The target is a cyclic nucleotide-binding domain-containing protein from Bacteroidota: MNKNLLKENILKNVEISNADMNKICDHFEPYTVQKGEFLLTQGSICKFEGFVLEGCFRVFTLDKKGNENTLYFAAKDWWLMDLDSFMNQTPSDLNMQALENSKVLMIDKSNKQFLYEQLPVVEKLFRIMSQKSIAAWQRRVVRNHSLTAKERYQYFIDTYSEIASKLTDRQISSYLGITHEFLSKIKKKKE

The starting antibody Fv, with heavy and light chains each numbered sequentially: VH: EVQLVESGGGLVKPGGSLRLSCAASGEAFRAYDMHWVRQTPEKRLEWVATISNNGGSTYFPDSVKGRFTISRDNAKNSLYLQMNSLRAEDTAVYYCARSSEDENWPQLYGMGVWGQGTTVTVSS VL: DIVMTQTPLSLSVTPGQPASISCKSSQRLVDSLGNKNLNWYLQKPGQSPQLLIYYATNRASGVPDRFSGSGSGTDFTLKISRVEAEDVGVYYCMQNLQLPYTFGGGTKVEIK

In silico complex, binder last:
């Protein structure tokens, strides 16, 4: 129903007519997700690409020892996808879990393919968003190589202050690639 | 909450030199590109210099190129501006500033954190 | 160099009323990724500039929702839906599409 946030997000990336905007938005379906529910579990095929209207998600993988390795968090105005699993329709290495009651707009692969075929601007939109995503991951990789864990923690708090206020220390440490105990140490010095 | 504090301003004669410093509080200074921006007595804002987060790239407008040098010491959380061959038109309040990034996508933008400024006056 | 032209040079606004500031650039500010490389700053009396809007439309952290940015190409607008006493100061636009980064001449906003 309320797809204005998706429309605003799309407009940050491309110029588009009202008619084409409405066609894109009509192929997104709303879903309500309860706190703790999974939109995607590791080993399942990702059948959607999502856009977060409300709430917060954690995207993570489990290693062979059962340790959680968090890739990113997605909140209001963020896209949720496992591109490899979605494009190839192969089992995902990722879990996507709601950290609070959330609302997501979702499009499946067949409807996305229909939009690509009907609306040239859709290819431009997803190309630009993909390029932005690649640049973001590249900068994160550079930070992981060049900053200390303490510096990465401070950067995360500075950059993602609203999301950080909703997270447990275990979730933050998983994202930073450090132990929960080490994060406690870092936080004490901040005080 | 990061704070930036400039120092080193003062009165200098044309042709003279000054070195400005900017001390950054907080962690992660070396994650960010840093800038100098000046405000003339007429209240115009002019970009003066940029240095990349690792110090590998520096940039200047033609008005100061060859006369000004920007540097940083990431171990000391410090940014510097060496100003040589100063001219009357270099009279301004000099601010240090830090780049910001968007949470959602990789977007380096504007100058989200500014210091309080240090005054440089160039007159005989 | 990209020239940034702001209008008006000053505004006198009754508290609670809207205000609108225009910024025009001498060339388009859209990059190859679709970003509109136009920022807005407010300098309150006796203070350093503070970022209000980046990429033409995005509010910086802590900026009230009464501030909004719009525009594309070469024409950009900052709107304040209800001007408050704390909004007094000089507003500057800035482009960061290409070097040298350049600012508009400023728009002074006063309470009437």
């Amino acid at each position: 129903m309320n797809k204005n946030l998706l429309k605003e997000n799309i407009l940050k990336n491309v110029e588009i007519s009202n008619a084409d905007m409405n066609k894109i938005c009509d192929h997104f379906e709303p879903y309500t997700v309860q706190k703790g529910e999974f939109l995607l579990t590791q080993g399942s095929i990702c059948k959607f690409e999502g856009f977060v209207l409300e709430g917060c998600f954690r995207v993570f993988t489990l290693d062979k020892k059962g340790n959680e390795n968090t890739l990113y968090f997605a909140a209001k105005d963020w896209w949720l996808m496992d591109l490899d699993s979605f494009m190839n329709q192969t089992p995902s290495d990722l879990n996507m879990q709601a950290l609070e009651n959330s609302k997501v707009l979702m499009i499946d692969k067949s409807n996305k393919q229909f939009l690509y075929e009907q609306l040239p601007v859709v290819e431009k939109l997803f190309r630009i968003m993909s390029q932005k995503s690649i640049a973001a991951w590249q900068r994160r990789v550079v930070r992981n190589h060049s900053l200390t864990a303490k510096e990465r923690y401070q950067y995360f708090i500075d950059t993602y202050s609203e999301i950080a206020s909703k997270l447990t220390d275990r979730q933050i440490s998983s994202y930073l690639g450090i132990t929960h105990e080490f994060l406690s140490k870092i936080k004490k010095k901040k005080e | 909450e990061v704070q930036l504090v400039e120092s080193g301003g003062g009165l200098v004669k044309p042709g003279g030199s000054l070195r400005l410093s900017c001390a950054a509080s907080g962690e992660a200074f070396r994650a960010y590109d840093m800038h100098w921006v000046r405000q003339t007595p007429e209240k115009r804002l002019e970009w003066v210099a940029t240095i990349s987060n690792n110090g590998g790239s520096t940039y200047f407008p033609d008005s100061v190129k060859g006369r000004f040098t920007i540097s940083r010491d990431n171990a000391k959380n410090s940014l510097y501006l060496q100003m040589n061959s100063l001219r009357a038109e270099d009279t301004a309040v000099y601010y240090c500033a830090r780049s910001s990034e968007d949470e959602n996508w990789p977007q380096l933008y504007g100058m989200g954190v500014w210091g309080q400024g240090t005054t440089v006056t160039v007159s005989s | 160099d990209i020239v940034m032209t702001q209008t008006p040079l000053s505004l006198s606004v009754t508290p609670g009323q809207p205000a609108s500031i225009s910024c025009k650039s001498s060339q388009r500010l859209v990059d190859s990724l679709g970003n509109k490389n136009l920022n807005w700053y407010l300098q309150k009396p006796g203070q350093s500039p503070q970022l209000l809007i980046y990429y033409a439309t995005n509010r910086a952290s802590g900026v009230p929702d009464r501030f909004s940015g719009s525009g594309s190409g070469t024409d950009f607008t900052l709107k304040i839906s209800r001007v408050e006493a704390e909004d007094v100061g000089v507003y500057y636009c800035m482009q960061n599409l290409q070097l040298p980064y350049t600012f508009g001449g400023g728009t002074k906003v006063e309470i009437k």

All structures and binding outcomes described here come from computation, not experiment.

Relative to the starting design, our first baseline, heavy R30S/Q107A weakens the predicted association with the target. Heavy R30, in CDR-H1, forms a salt bridge with target E151, hydrogen-bonds to the backbone of S146 and lies against L147 and E151. Heavy Q107, in CDR-H3, only grazes target K132. The mutant cannot be placed reliably on the target. The arginine has more to lose, but this pair alone cannot assign the blame.

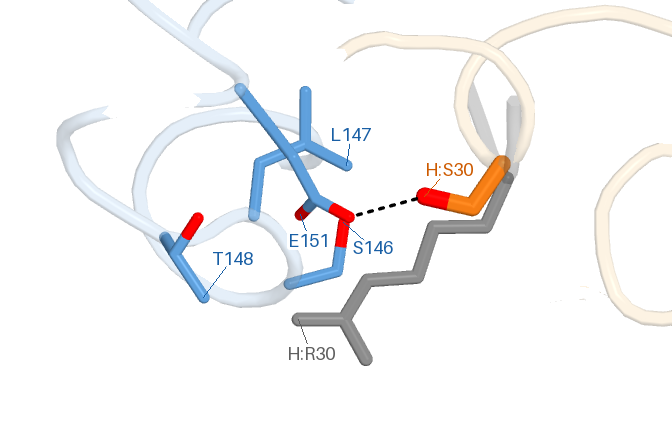
Heavy R30S, with the old side chain in gray, the new one in orange, and target S146, L147, T148 and E151 in blue. In every panel, a dashed line is a polar contact in that particular model; a bond that most other predictions lack is treated as absent in the text.

With heavy R30F, the modelled complex seems more loosely bound. Phenylalanine is large and could in principle cover target L147, but its ring offers neither a positive charge for E151 nor a hydrogen-bond donor for S146. No dependable binding geometry emerges, so the importance of those losses is an inference.

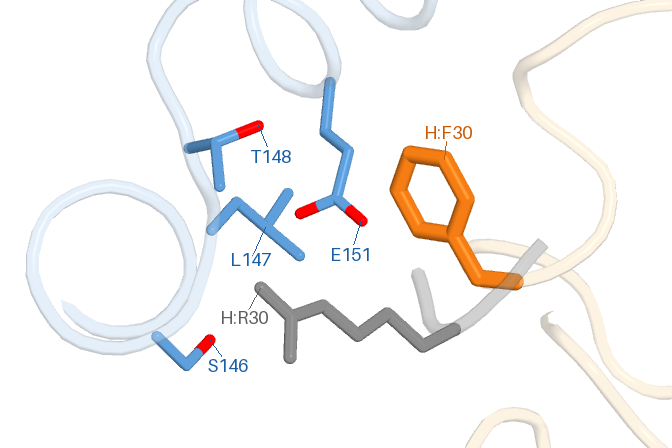
Heavy R30F beside target S146, L147, T148 and E151.

Carrying heavy R30Y, the antibody is expected to be a weaker binder than the baseline. Tyrosine adds a hydroxyl to the ring, so it can hydrogen-bond, but it still cannot form a salt bridge with target E151. Its placement is again uncertain, and bulk plus a polar tip appears insufficient to replace arginine in this baseline.

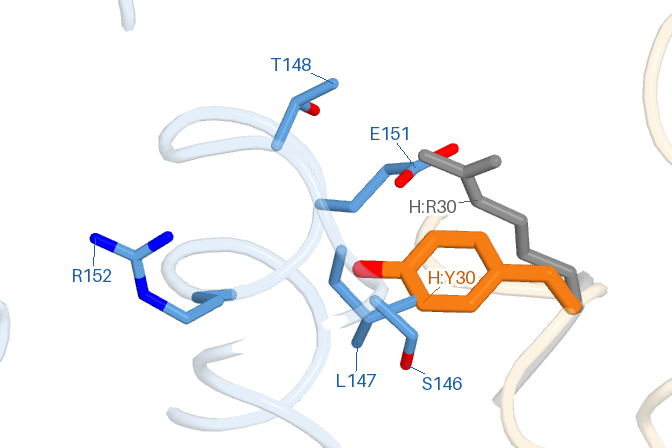
Heavy R30Y, laid onto the baseline's pose, near target S146, L147, E151 and R152.

Predicted affinity for heavy N104W is compromised. This CDR-H3 asparagine rests against target W78. Pairing two tryptophans can look attractive, but the mutant settles into no trustworthy arrangement. The site may suit a slimmer, polar side chain better than a broad, rigid ring.

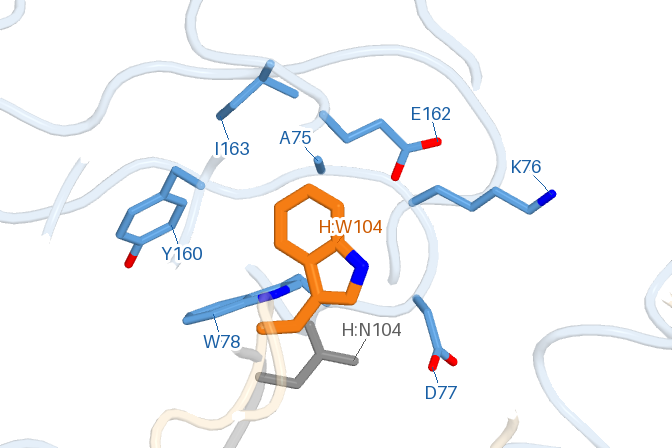
Heavy N104W among target residues including D77, W78 and Y160.

With heavy Q107D/light K36Y, predicted binding weakens. Both original residues are peripheral: heavy Q107 brushes target K132, and light K36, in CDR-L1, brushes target L11. An aspartate near a lysine might suggest a salt bridge, but there is no reliable model to support one. Such faint contacts do not explain the loss, and the two mutations cannot be judged separately.

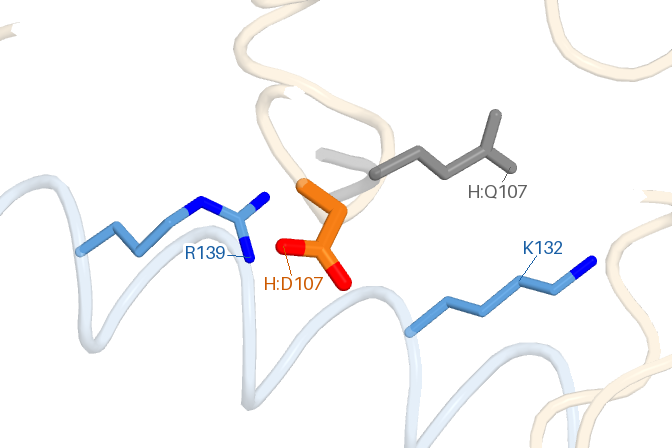
Heavy Q107D near target K132 and R139.

Relative to the baseline, heavy R30S alone weakens the computed association. Serine is uncharged and probably too short to span target S146, L147 and E151 as arginine does, and the binding geometry becomes uncertain. This mutation is therefore harmful here without any help from heavy Q107A.

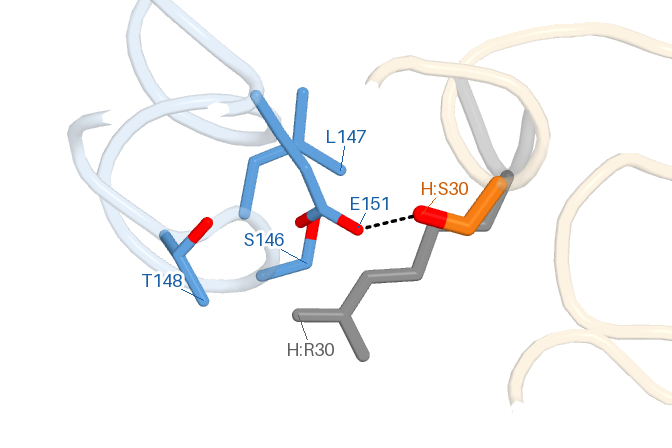
Heavy R30S alongside target S146, L147, T148 and E151.

With light L33D, the complex seems more loosely bound in the prediction. The CDR-L1 leucine leans on target Q131, whereas the mutant yields no convincing docked structure. Aspartate offers less nonpolar surface and carries a charge that is costly to shield from water, either of which could spoil this contact.

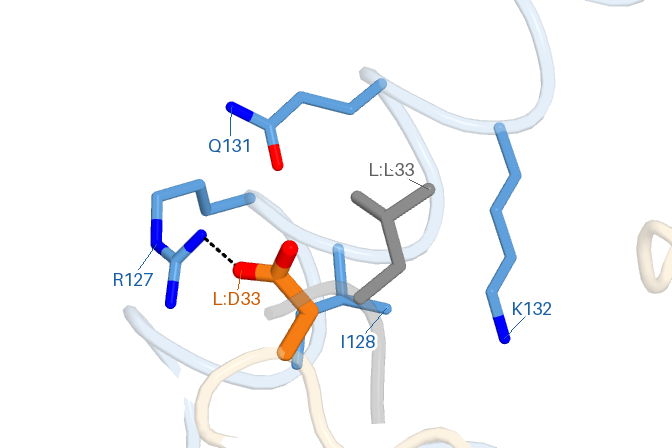
Light L33D with target R127, I128, Q131 and K132.

Carrying heavy N104I, the antibody is predicted to bind more weakly than the baseline. Isoleucine is much smaller than tryptophan, yet it too leaves the fit near target W78 unresolved. Both mutations remove the amide, suggesting that polarity matters here, although isoleucine's branched shape may also hinder the loop. The starting design remains the baseline.

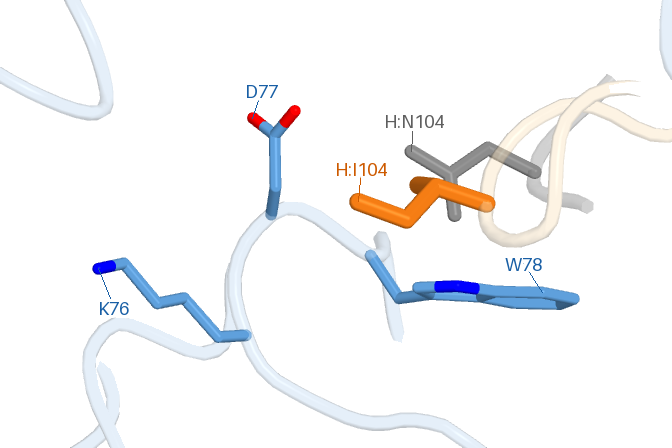
Heavy N104I next to target K76, D77 and W78.

Predicted affinity for heavy P106L is greatly improved. The CDR-H3 proline sits against target K132, A135 and A136. Leucine keeps A136, reaches Y160 and makes a hydrogen bond from its backbone to target R139, while neighbouring heavy Q107 now settles against target K132. Proline's ring restricts the backbone, so replacing it plausibly lets the loop seat better while providing a longer hydrophobic side chain. This mutant becomes the baseline.

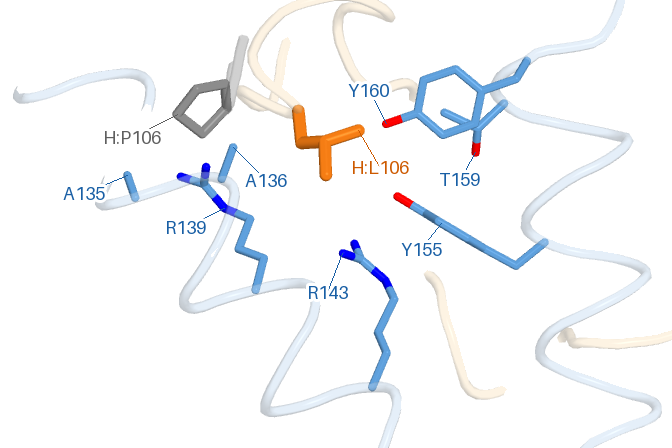
Heavy P106L among target residues including A135, A136, R139 and Y160.

With heavy R98M, modelled binding weakens. The arginine, at the base of CDR-H3, only skims target D158, and methionine makes no lasting target contact. Elsewhere, heavy E103 gains a hydrogen bond to the backbone of target I163, and heavy W105 meets target N13. These gains do not explain the decline; the arginine may support the loop or attract D158 from a distance. It stays.

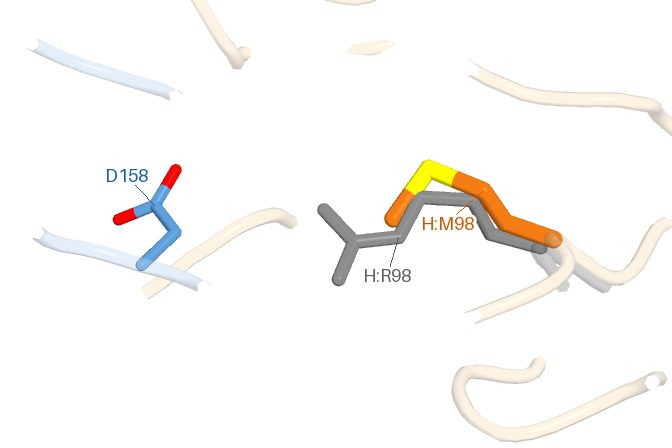
Heavy R98M near target D158.

Relative to the baseline, light S32D strengthens the predicted association. This CDR-L1 serine has glancing contact with target R127 and I128, and aspartate retains only a faint touch on I128. Direct contacts thus leave the gain unexplained. Longer-range attraction to the helix bearing target R127 and K132 is possible, though no salt bridge appears. The mutation is carried forward.

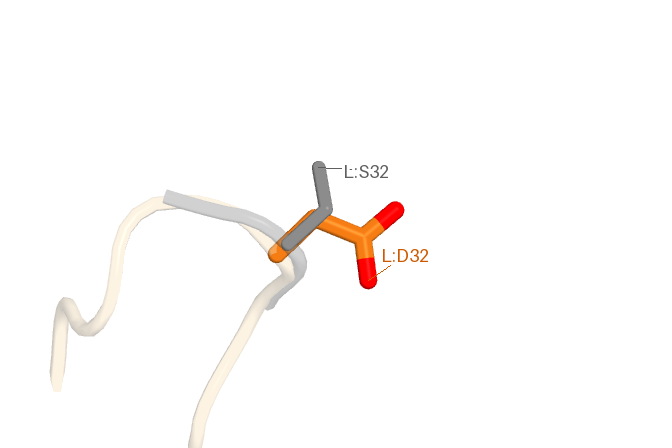
Light S32D, with no target residue close enough to be drawn.

With heavy N104Q, the modelled complex seems about as tightly bound. In the current baseline, the asparagine lies on target W78 and hydrogen-bonds to the backbone of D77. Glutamine preserves both interactions and also bonds to the backbone of W79. Keeping the amide may be why it is tolerated, unlike tryptophan and isoleucine in the earlier baseline. The added bond brings no clear benefit, and the baseline is unchanged.

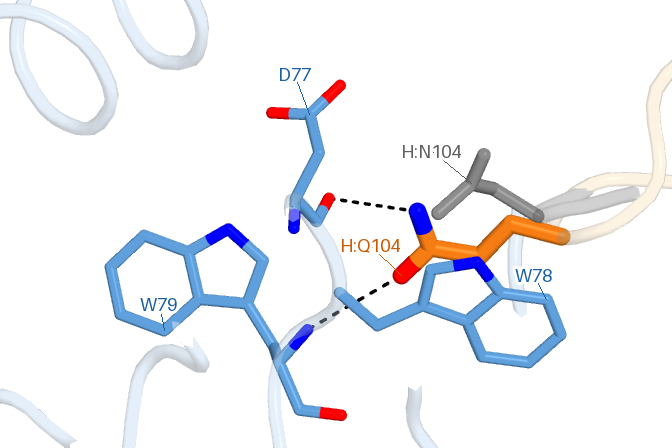
Heavy N104Q beside target D77, W78 and W79.

Carrying heavy N104Q/L108P, the antibody is expected to be a stronger binder than the baseline. Heavy Q104 contacts target W78 and bonds to the backbone of W79 in place of D77. Heavy L108 has no consistent target contact in this baseline, and proline only grazes target R139. Heavy E101 also loses its packing against target Y155. Since N104Q alone is neutral, the gain points to L108P, by itself or together with glutamine, perhaps through the shape of CDR-H3. Both mutations join the baseline.

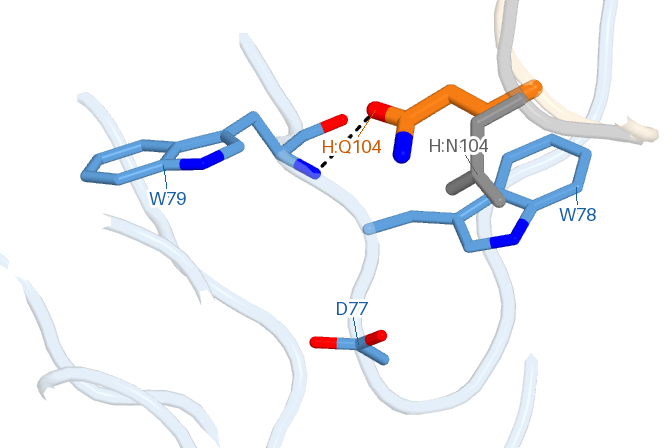
Heavy N104Q in the double mutant, with target D77, W78 and W79.

Predicted affinity for heavy E103L is essentially unaltered. The CDR-H3 glutamate lies against target W78 and Y160 and uses its own backbone to hydrogen-bond to Y160. Leucine keeps all of this and adds contact with T159. The position seems to work through packing and its backbone, with little need for charge. The baseline keeps glutamate.

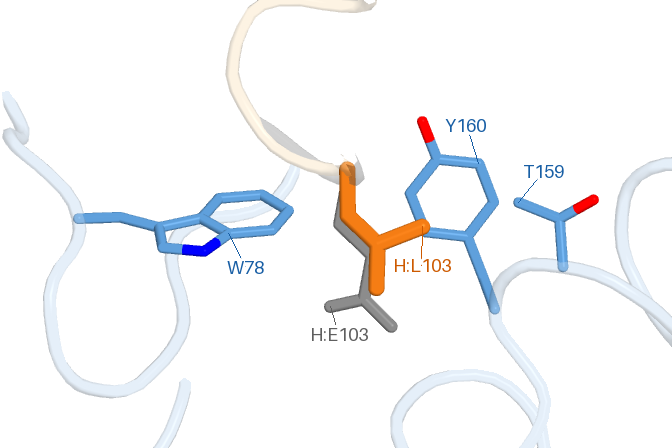
Heavy E103L against target W78, T159 and Y160.

With heavy P108D/light G34N, computed binding holds steady. Heavy D108 gives up proline's slight touch on target R139, and heavy E103 loses its packing against target W78. In CDR-L1, light G34 only skirts target K12 and N13, whereas asparagine rests against N13 and V14. Gains and losses may cancel, or both mutations may matter little. Neither is kept.

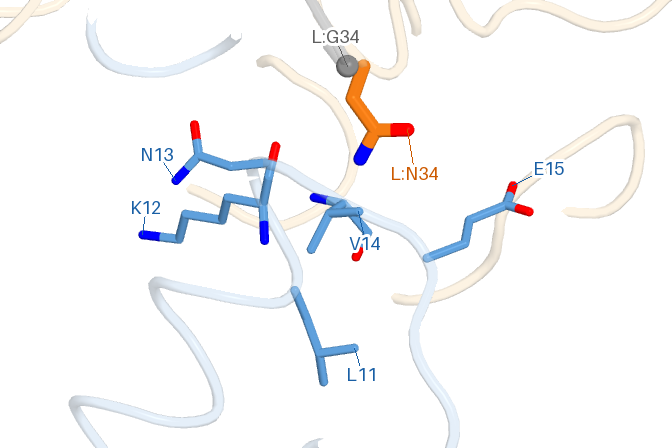
Light G34N along the target stretch from L11 to E15.

Relative to the baseline, heavy E27F/R30S does not appreciably alter the predicted association. Heavy E27 forms a salt bridge with target K150 and lies against K150 and Q154, while phenylalanine merely brushes Q154 and D158. Serine replaces the network of heavy R30 with a hydrogen bond to target E151, and the backbone of heavy A28 gains one to target D158. R30S is harmful in the starting design, so its cost depends on context. The mutations since adopted may reduce reliance on CDR-H1, or E27F may compensate. The baseline stands.

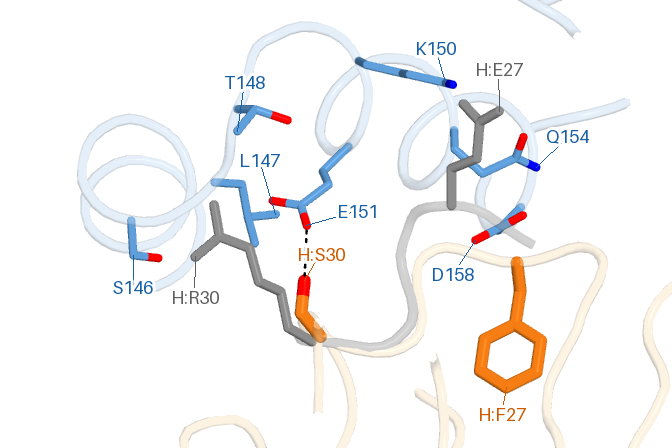
Heavy E27F/R30S with target residues including S146, K150, E151, Q154 and D158.

The best design overall carries heavy N104Q/P106L/L108P and light S32D, has a confidently modelled interface, and is predicted to bind far better than the start: VH: EVQLVESGGGLVKPGGSLRLSCAASGEAFRAYDMHWVRQTPEKRLEWVATISNNGGSTYFPDSVKGRFTISRDNAKNSLYLQMNSLRAEDTAVYYCARSSEDEQWLQPYGMGVWGQGTTVTVSS VL: DIVMTQTPLSLSVTPGQPASISCKSSQRLVDDLGNKNLNWYLQKPGQSPQLLIYYATNRASGVPDRFSGSGSGTDFTLKISRVEAEDVGVYYCMQNLQLPYTFGGGTKVEIK

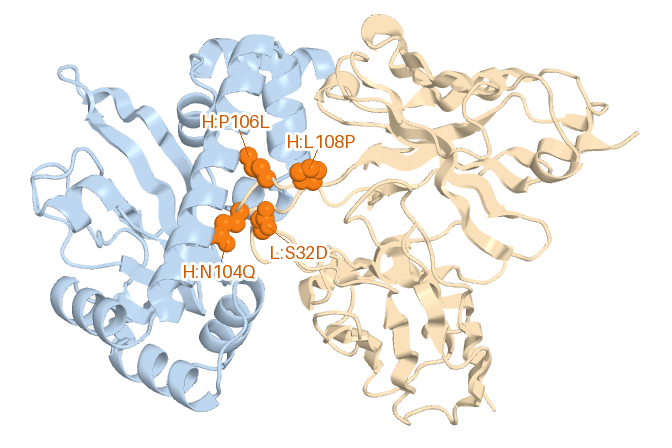
The whole final complex, with the target in pale blue, the binder in pale orange and the side chains that differ from the start as orange spheres.

The predictions favor a binder whose heavy CDR-H3 fits against both the target helix from M129 to R143 and the aromatic residues W78, Y155 and Y160. The clearest preference is leucine over proline at heavy 106, with its side chain on target A136 and its backbone bonded to R139. Heavy W105 covers target M129, K132 and S133, and acidic heavy E101 pairs with target R143 and hydrogen-bonds to Y155, though neither position is varied here. Heavy 104 appears to want an amide beside target W78, heavy 103 accepts glutamate or leucine, and proline at heavy 108 is favored over leucine when paired with Q104.

Around this centre, the models show complementary charges: heavy E27 with target K150, heavy R30 with E151, and light R28 with E15. The heavy-chain pair can be exchanged together for phenylalanine and serine in the best design without clear predicted cost. On the light chain, the predictions favor aspartate at 32 and nonpolar L33 against target Q131 and K132, while light N35 and N58 hydrogen-bond to target K132 and K12, respectively.

They argue against tryptophan or isoleucine at heavy 104, aspartate at light 33, methionine at heavy 98, the heavy Q107D/light K36Y pair, and replacing heavy R30 with serine or an aromatic residue in the starting background. Added contacts alone are a poor guide, since several mutants gain them with no predicted benefit.